Nanobody design against a protein tyrosine phosphatase

Target, a protein tyrosine phosphatase: MSHIHQQPEARGRTDAFGILVVCTGNICRSPLAERLLQAGLDEASPGAFEVSSAGTFAHSGNPAQPGSLTIAAQLGVGLEDFRARQLEEEHIARADLVLVLARSHRPEVLALSPSALKRTFTLREFARILDHMPLRLQREGTWPGLVAEAYRGRQHAAASVAEHDDVTDPYRLGPGAYDQMTQEMLPSLSTIIEAAVALRAK

Starting nanobody (the binder), numbered sequentially along the chain: EVQLVESGGGVVQPGGSLRLSCVASRIVFFLRTMAWYRQTPGNQRDWLATISPLGNTDYADSVKGRFTVSRDNAKNTVYLQMNSLRPEDTALYYCRDETKKYWGQGTLVTVSS

Co-folded model of the target and the binder:
């Protein structure tokens, strides 16, 4: 019997912490979140993080939408070279943390990779858990340890209203929807970047 | 720790102008909503202006048209340009990180003849 499948070594660094951001189309929300999070994490701890994104029903190959391109430019990050991609099991397998931008995306991730249950959160949920986590745990742990603690605390930090966990999809909805998207997204991204500053490379 | 340090206060004649600066010492500044407040003795701090990460601004009616808030993300700095100053603008001026609720130490503005 000849079995030639040998997993090649992953393209990312073995010590880089992988974050996968997921939305539906991968053209409005998750491209912006990916690039903003990567930029902030690179400033906090260069080389320690690899952020990527994908869509549960992606516009594969398409650039990010003009509203997200405008926001990225205003915030000083590049998004013009971004191309959407369909979420696949391999993307989830490579990620140490999966951040979905709506509660409805979570079952889509888990359908592709059930083993991701303990490392998959909505963006807003994860940020809320970090905000209530003792600062000592954030300063003295590792990122894999922080994710495990976040999972243990999930039920205690759960929002009672689903809308508190979702980032508005602005697709075809105009500038007001992009404003709401940023109001829901940016504070959560800031919380995650602050956790990286606190933890510092150990 | 996050620190917000205001500067640019001083004494100015009525009708004059001042530009206040607030420098933040943290790297996540570009994602923060920032605001300016002022306080006179015996009173609560009054909100004056807010600026979002994207540069959207909002103003209290009492200063609209006279004060302009702006930001420079490369310098981690938010500004308050105050024009047409009046004696009633005399106060201690604070910047605030509205996202995380951090306050600066304040800078004194005195408008008098």
């Amino acid at each position: 019997m000849s079995h030639i499948h040998q997993q090649p070594e992953a393209r990312g660094r073995t010590d880089a912490f992988g974050i996968l951001v997921v939305c539906t189309g991968n053209i409005c929300r998750s491209p912006l979140a990916e690039r903003l999070l990567q930029a902030g994490l690179d400033e906090a701890s260069p080389g320690a993080f690899e952020v990527s994104s994908a869509g549960t029903f992606a516009h594969s190959g398409n650039p990010a939408q003009p509203g997200s391109l405008t926001i990225a430019a205003q915030l000083g990050v590049g998004l013009e070279d971004f191309r959407a991609r369909q979420l696949e099991e391999e993307h989830i397998a490579r990620a140490d943390l999966v951040l979905v931008l709506a509660r409805s995306h979570r079952p889509e991730v888990l359908a592709l990779s059930p083993s991701a249950l303990k490392r998959t959160f909505t963006l807003r949920e994860f940020a809320r858990i970090l905000d209530h986590m003792p600062l000592r745990l954030q300063r003295e742990g590792t990122w894999p340890g922080l994710v495990a603690e976040a999972y243990r605390g999930r039920q205690h930090a759960a929002a009672s209203v689903a809308e508190h966990d979702d980032v508005t999809d602005p697709y075809r909805l105009g500038p007001g929807a992009y404003d709401q998207m940023t109001q829901e997204m940016l504070p959560s991204l800031s919380t995650i970047i602050e956790a990286a500053v606190a933890l510092r490379a150990k | 720790e996050v620190q917000l340090v205001e500067s640019g206060g001083g004494v100015v004649q009525p009708g004059g102008s001042l530009r206040l600066s607030c420098v933040a010492s943290r790297i996540v500044f570009f994602l923060r909503t920032m605001a300016w407040y002022r306080q006179t003795p015996g009173n609560q701090r009054d909100w004056l202006a807010t600026i979002s990460p994207l540069g959207n601004t909002d103003y209290a009616d009492s200063v609209k048209g006279r004060f302009t808030v702006s930001r420079d993300n490369a310098k981690n700095t938010v500004y308050l340009q105050m024009n047409s100053l009046r004696p009633e603008d005399t106060a201690l001026y604070y910047c605030r990180d509205e996202t995380k609720k951090y306050w600066g130490q304040g800078t004194l503005v005195t408008v008098s003849s």

The structures and outcomes here were computed rather than measured, so every effect on binding is a prediction.

Round 1. The edits R26->L, P53->R and T99->R together sharply reduced predicted binding. In the starting design, binder P53 in CDR2 lay against target L186, T99 in CDR3 rested on target P187, and R26 in CDR1 only grazed target V197. The variant could not be placed reliably. Two long, charged arginines may have suited these nonpolar contacts poorly, but no single edit could be blamed. The starting design remained the current lead.

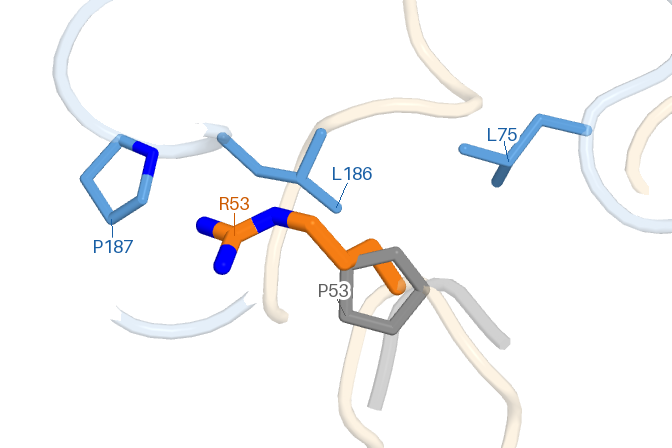
P53->R near target L75, L186 and P187, with the old side chain gray, the new one orange and target residues blue. In every panel, a dashed line is a polar contact in that particular model; only those that persist from model to model count as bonds in the text.

Round 2. With V28->Q, P53->R and L54->A, the design ranked far worse and was dropped. Binder V28 had packed against target I193, while L54 had nestled among the target's helical residues I71, Q74, L75 and T182. No dependable binding arrangement emerged, plausibly because three hydrophobic side chains had become polar, charged or much smaller all at once.

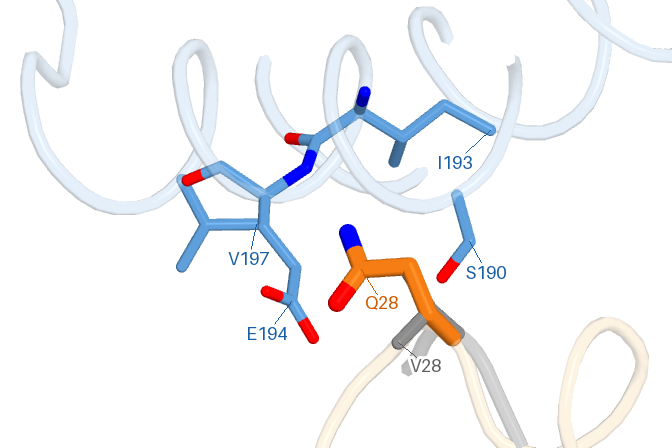
V28->Q near target S190, I193, E194 and V197, with the variant laid onto the earlier design's pose.

Round 3. L31->M left predicted binding essentially unchanged. In CDR1, the leucine had touched target L186, L189 and S190; methionine kept those partners and also reached L36 and I193. This greasy patch seemed to accept either side chain, with methionine's extra reach perhaps offset by its flexibility. The current lead kept leucine.

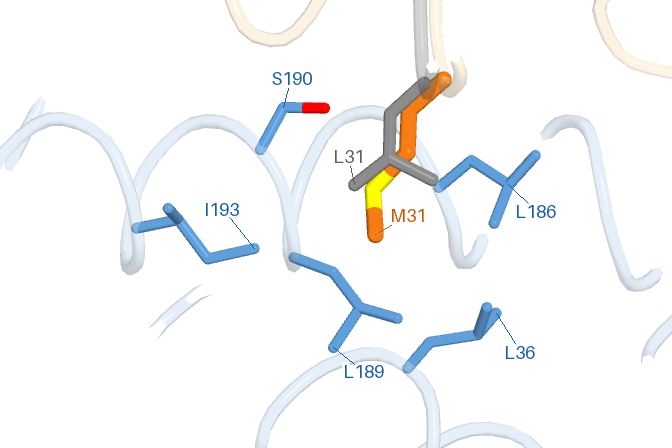
L31->M beside target L36, L186, L189, S190 and I193.

Round 4. T99->L made the modelled interaction stronger and was carried forward. Both residues leaned on target P187, so a new partner did not explain the gain. Leucine probably offered the proline ring a better nonpolar surface than the shorter, hydroxyl-bearing threonine had.

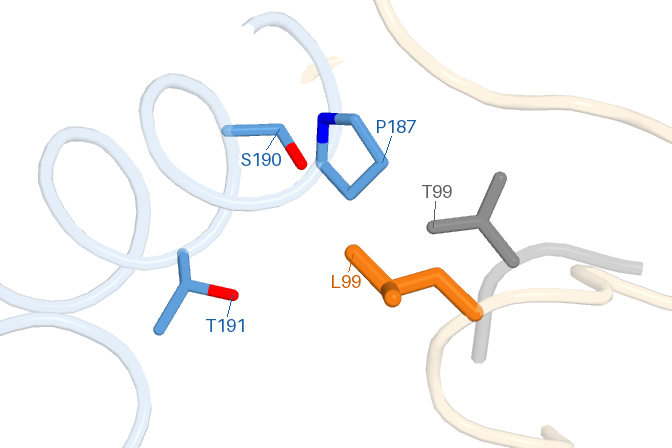
T99->L beside target P187, S190 and T191.

Round 5. The edit L54->N was predicted to diminish binding greatly and was discarded. Leucine had occupied the patch formed by target I71, Q74, L75 and T182, and with asparagine there the complex no longer took a well-defined shape. The two side chains are similar in size, which suggested that leucine's hydrophobic character was what mattered.

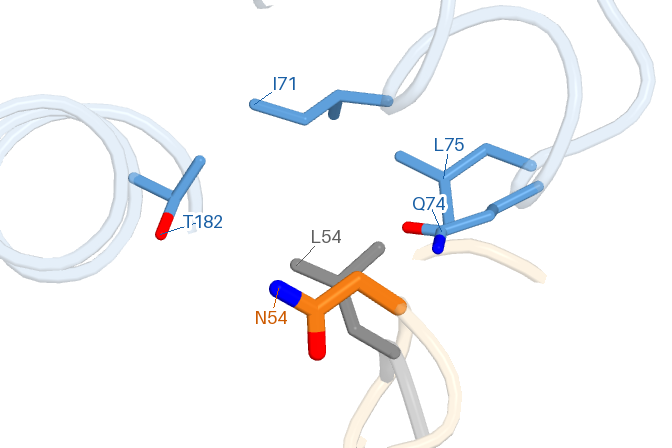
L54->N near target I71, Q74, L75 and T182.

Round 6. Pairing F30->Y with L31->A made the modelled interaction much weaker, and neither was kept. Binder F30 had lain over target G40, whereas tyrosine contacted target L36 and L75 instead. Alanine at binder position 31 held on to target L186 but lost L189 and S190. Either the relocated ring or the underfilled hydrophobic patch could have been responsible.

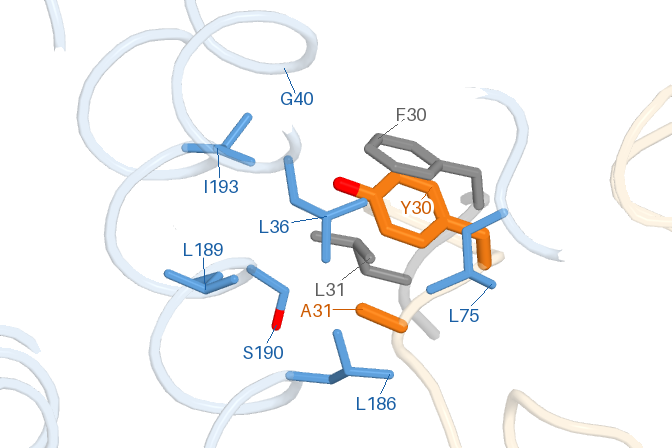
F30->Y and L31->A among target L36, G40, L75, L186, L189, S190 and I193.

Round 7. P53->Y combined with K100->R ranked far below the current lead and was set aside. Binder P53 had met target L186, while K100 had formed a salt bridge with target D131 and rested against E194. The variant's position on the target was uncertain. Arginine preserved the positive charge, so replacing a compact, rigid proline with a bulky aromatic was the likelier cause, though this was not tested alone.

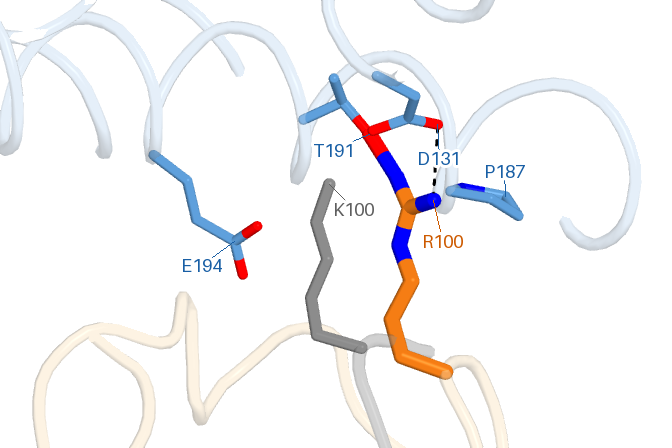
K100->R near target D131, P187, T191 and E194.

Round 8. For R32->H with L54->Y, predicted binding fell steeply, and the current lead stood. Binder R32 had made a hydrogen bond to target S190 and a salt bridge to E194. Histidine, shorter and mostly neutral, was unlikely to reproduce both, and tyrosine may have been too large for leucine's place beside target I71 and L75. With no trustworthy model of the complex, the two effects could not be separated.

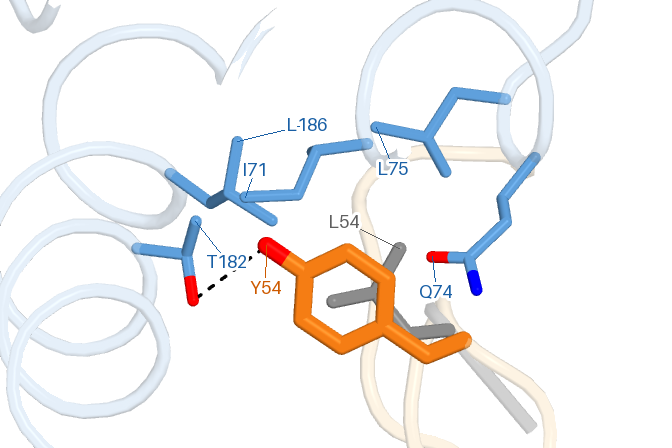
L54->Y near target I71, Q74, L75, T182 and L186.

Round 9. The combination of L31->V, R32->L and L54->F also ranked far worse and was rejected. It yielded no convincing complex, even though all three new residues were hydrophobic. Valine had less reach toward target L189, leucine could not pair with the charge of target E194, and phenylalanine put a rigid ring beside target L75. Shape and charge apparently mattered as well as greasiness.

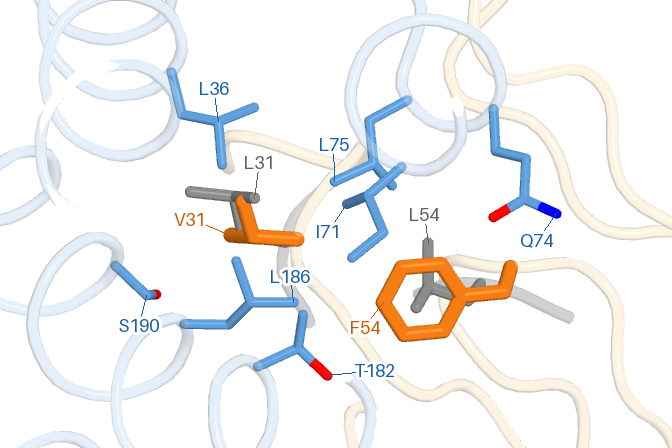
L54->F and L31->V near target L36, I71, Q74, L75, T182, L186 and S190.

Round 10. G55->D together with K100->R was predicted to boost binding, and both entered the current lead. Where lysine had formed a salt bridge to target D131 and only packed against E194, arginine bridged both acids and hydrogen-bonded to T191. Its broad guanidinium group seemed well suited to this acidic spot. Binder position 55 made no lasting contact before or after, but an indirect contribution could not be excluded. The result also pointed more firmly to P53->Y as the trouble in round 7.

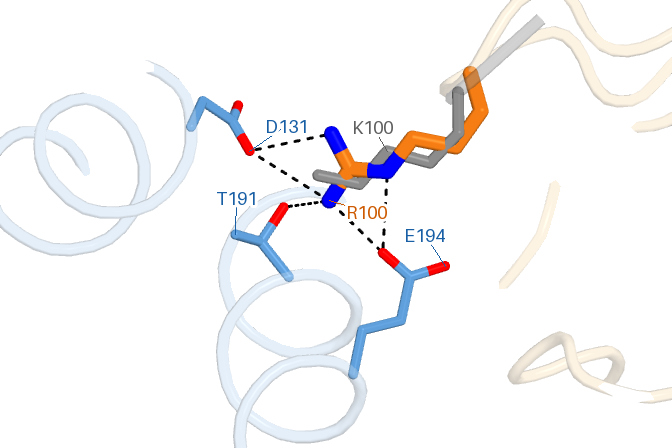
K100->R beside target D131, T191 and E194.

Round 11. L31->K greatly reduced predicted binding and was not retained. Leucine's contacts with target L186, L189 and S190 gave way to a complex that could not be modelled with confidence. Since the similarly long methionine had been tolerated, the likely problem was a charge pushed into a hydrophobic patch.

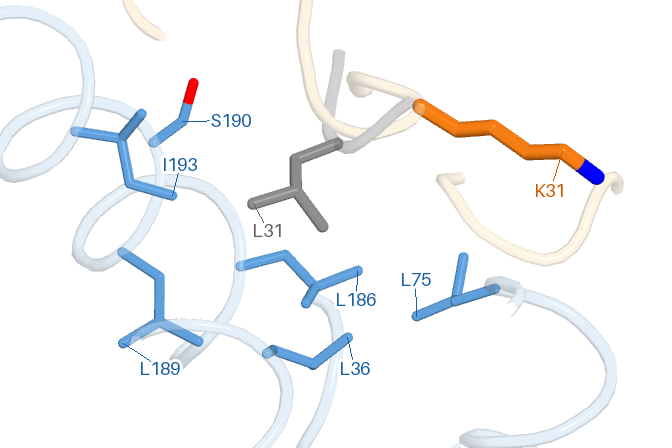
L31->K near target L36, L75, L186, L189, S190 and I193.

Round 12. After F30->H and R100->L, the modelled interaction became far weaker, so the current lead was unchanged. Leucine gave up arginine's salt bridges to target D131 and E194 and its hydrogen bond to T191, merely brushing E194. Histidine lost phenylalanine's contact with target G40 and scarcely reached L75, while binder L31 slipped off target L189. Losing the charge pairing was a plausible cause, but the CDR1 edit may have shared the blame.

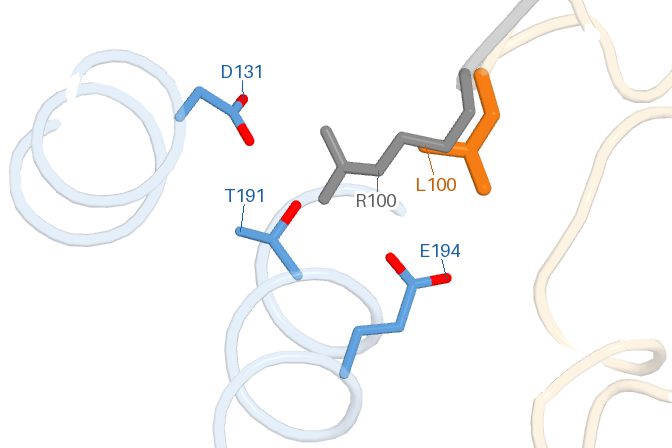
R100->L near target D131, T191 and E194.

Round 13. With V28->P, predicted binding improved, and this variant became the current lead. Proline kept valine's contacts with target I193 and E194 and added S190. Binder R32 gained packing against target S190 and a hydrogen bond to its backbone, while binder R100 traded its hydrogen bond to target T191 for packing on E194. The proline ring may have stiffened CDR1 in a shape that sat more snugly on this helix.

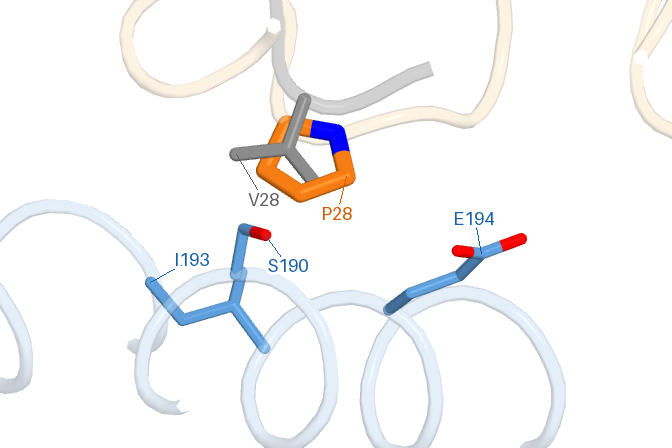
V28->P beside target S190, I193 and E194.

Round 14. L54->E ranked worse and was left out. Glutamate formed a hydrogen bond to target T182 but surrendered leucine's packing against Q74, L75 and T182. Elsewhere, the contacts that binder R32 and R100 had gained in round 13 disappeared, although R100 recovered its bond to target T191 and binder L31 reached target L36. As with asparagine, a polar group seemed a poor substitute for hydrophobic packing, though the penalty was smaller.

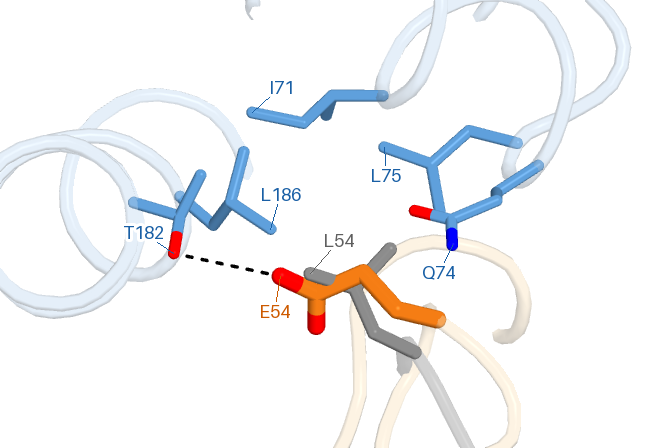
L54->E near target I71, Q74, L75, T182 and L186.

Round 15. S52->T, R100->K and K101->G together strengthened the modelled interaction, and all were kept. The restored lysine retained the salt bridge to target D131 and hydrogen-bonded to T191, but gave up arginine's contacts with E194. Binder positions 52 and 101 had no persistent target contact in either design. The contacts therefore did not explain the gain, which could have come from changes in loop shape.

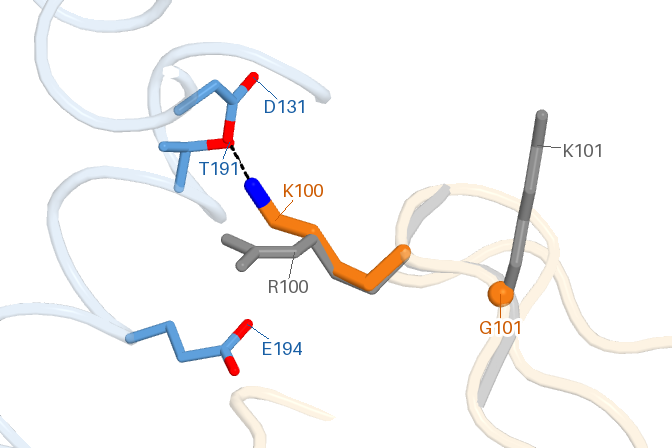
R100->K and K101->G near target D131, T191 and E194.

The round 15 design was the best overall, ranking far better than the start and with a confidently predicted interface. It carried V28->P, S52->T, G55->D, T99->L and K101->G, with position 100 back at lysine.

Final nanobody: EVQLVESGGGVVQPGGSLRLSCVASRIPFFLRTMAWYRQTPGNQRDWLATITPLDNTDYADSVKGRFTVSRDNAKNTVYLQMNSLRPEDTALYYCRDELKGYWGQGTLVTVSS

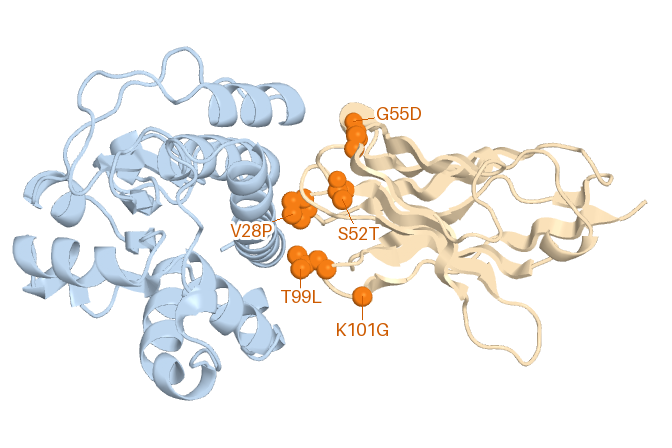
The whole final complex, with the target pale blue, the binder pale orange and side chains that differ from the start as orange spheres.

On this helical face of the target, the predictions favored well-fitted hydrophobic side chains with positive charges alongside. Binder position 54 did best as leucine, against target I71, Q74, L75 and T182. Position 31 accepted leucine or methionine against target L186, L189 and S190. Proline was preferred at binder position 28, beside target I193, and leucine at 99, on target P187. Binder F30 on target G40 and P53 on target L186 were retained, though their replacements were only tried alongside other edits.

For the target's acids, the favored designs had arginine at binder position 32, engaging E194 and S190, and lysine or arginine at 100, paired with D131. In the final model, binder Y102 also hydrogen-bonded to target E194, and binder R26 to the backbone of target V197, despite lying near the like charge of target R200.

The predictions argued most clearly against a polar or acidic residue at binder position 54 and lysine at 31. Less certainly, because the edits came in combination, they disfavored shrinking 31 or 54, putting bulky side chains at 53 or 54, and removing the positive charge at 32 or 100.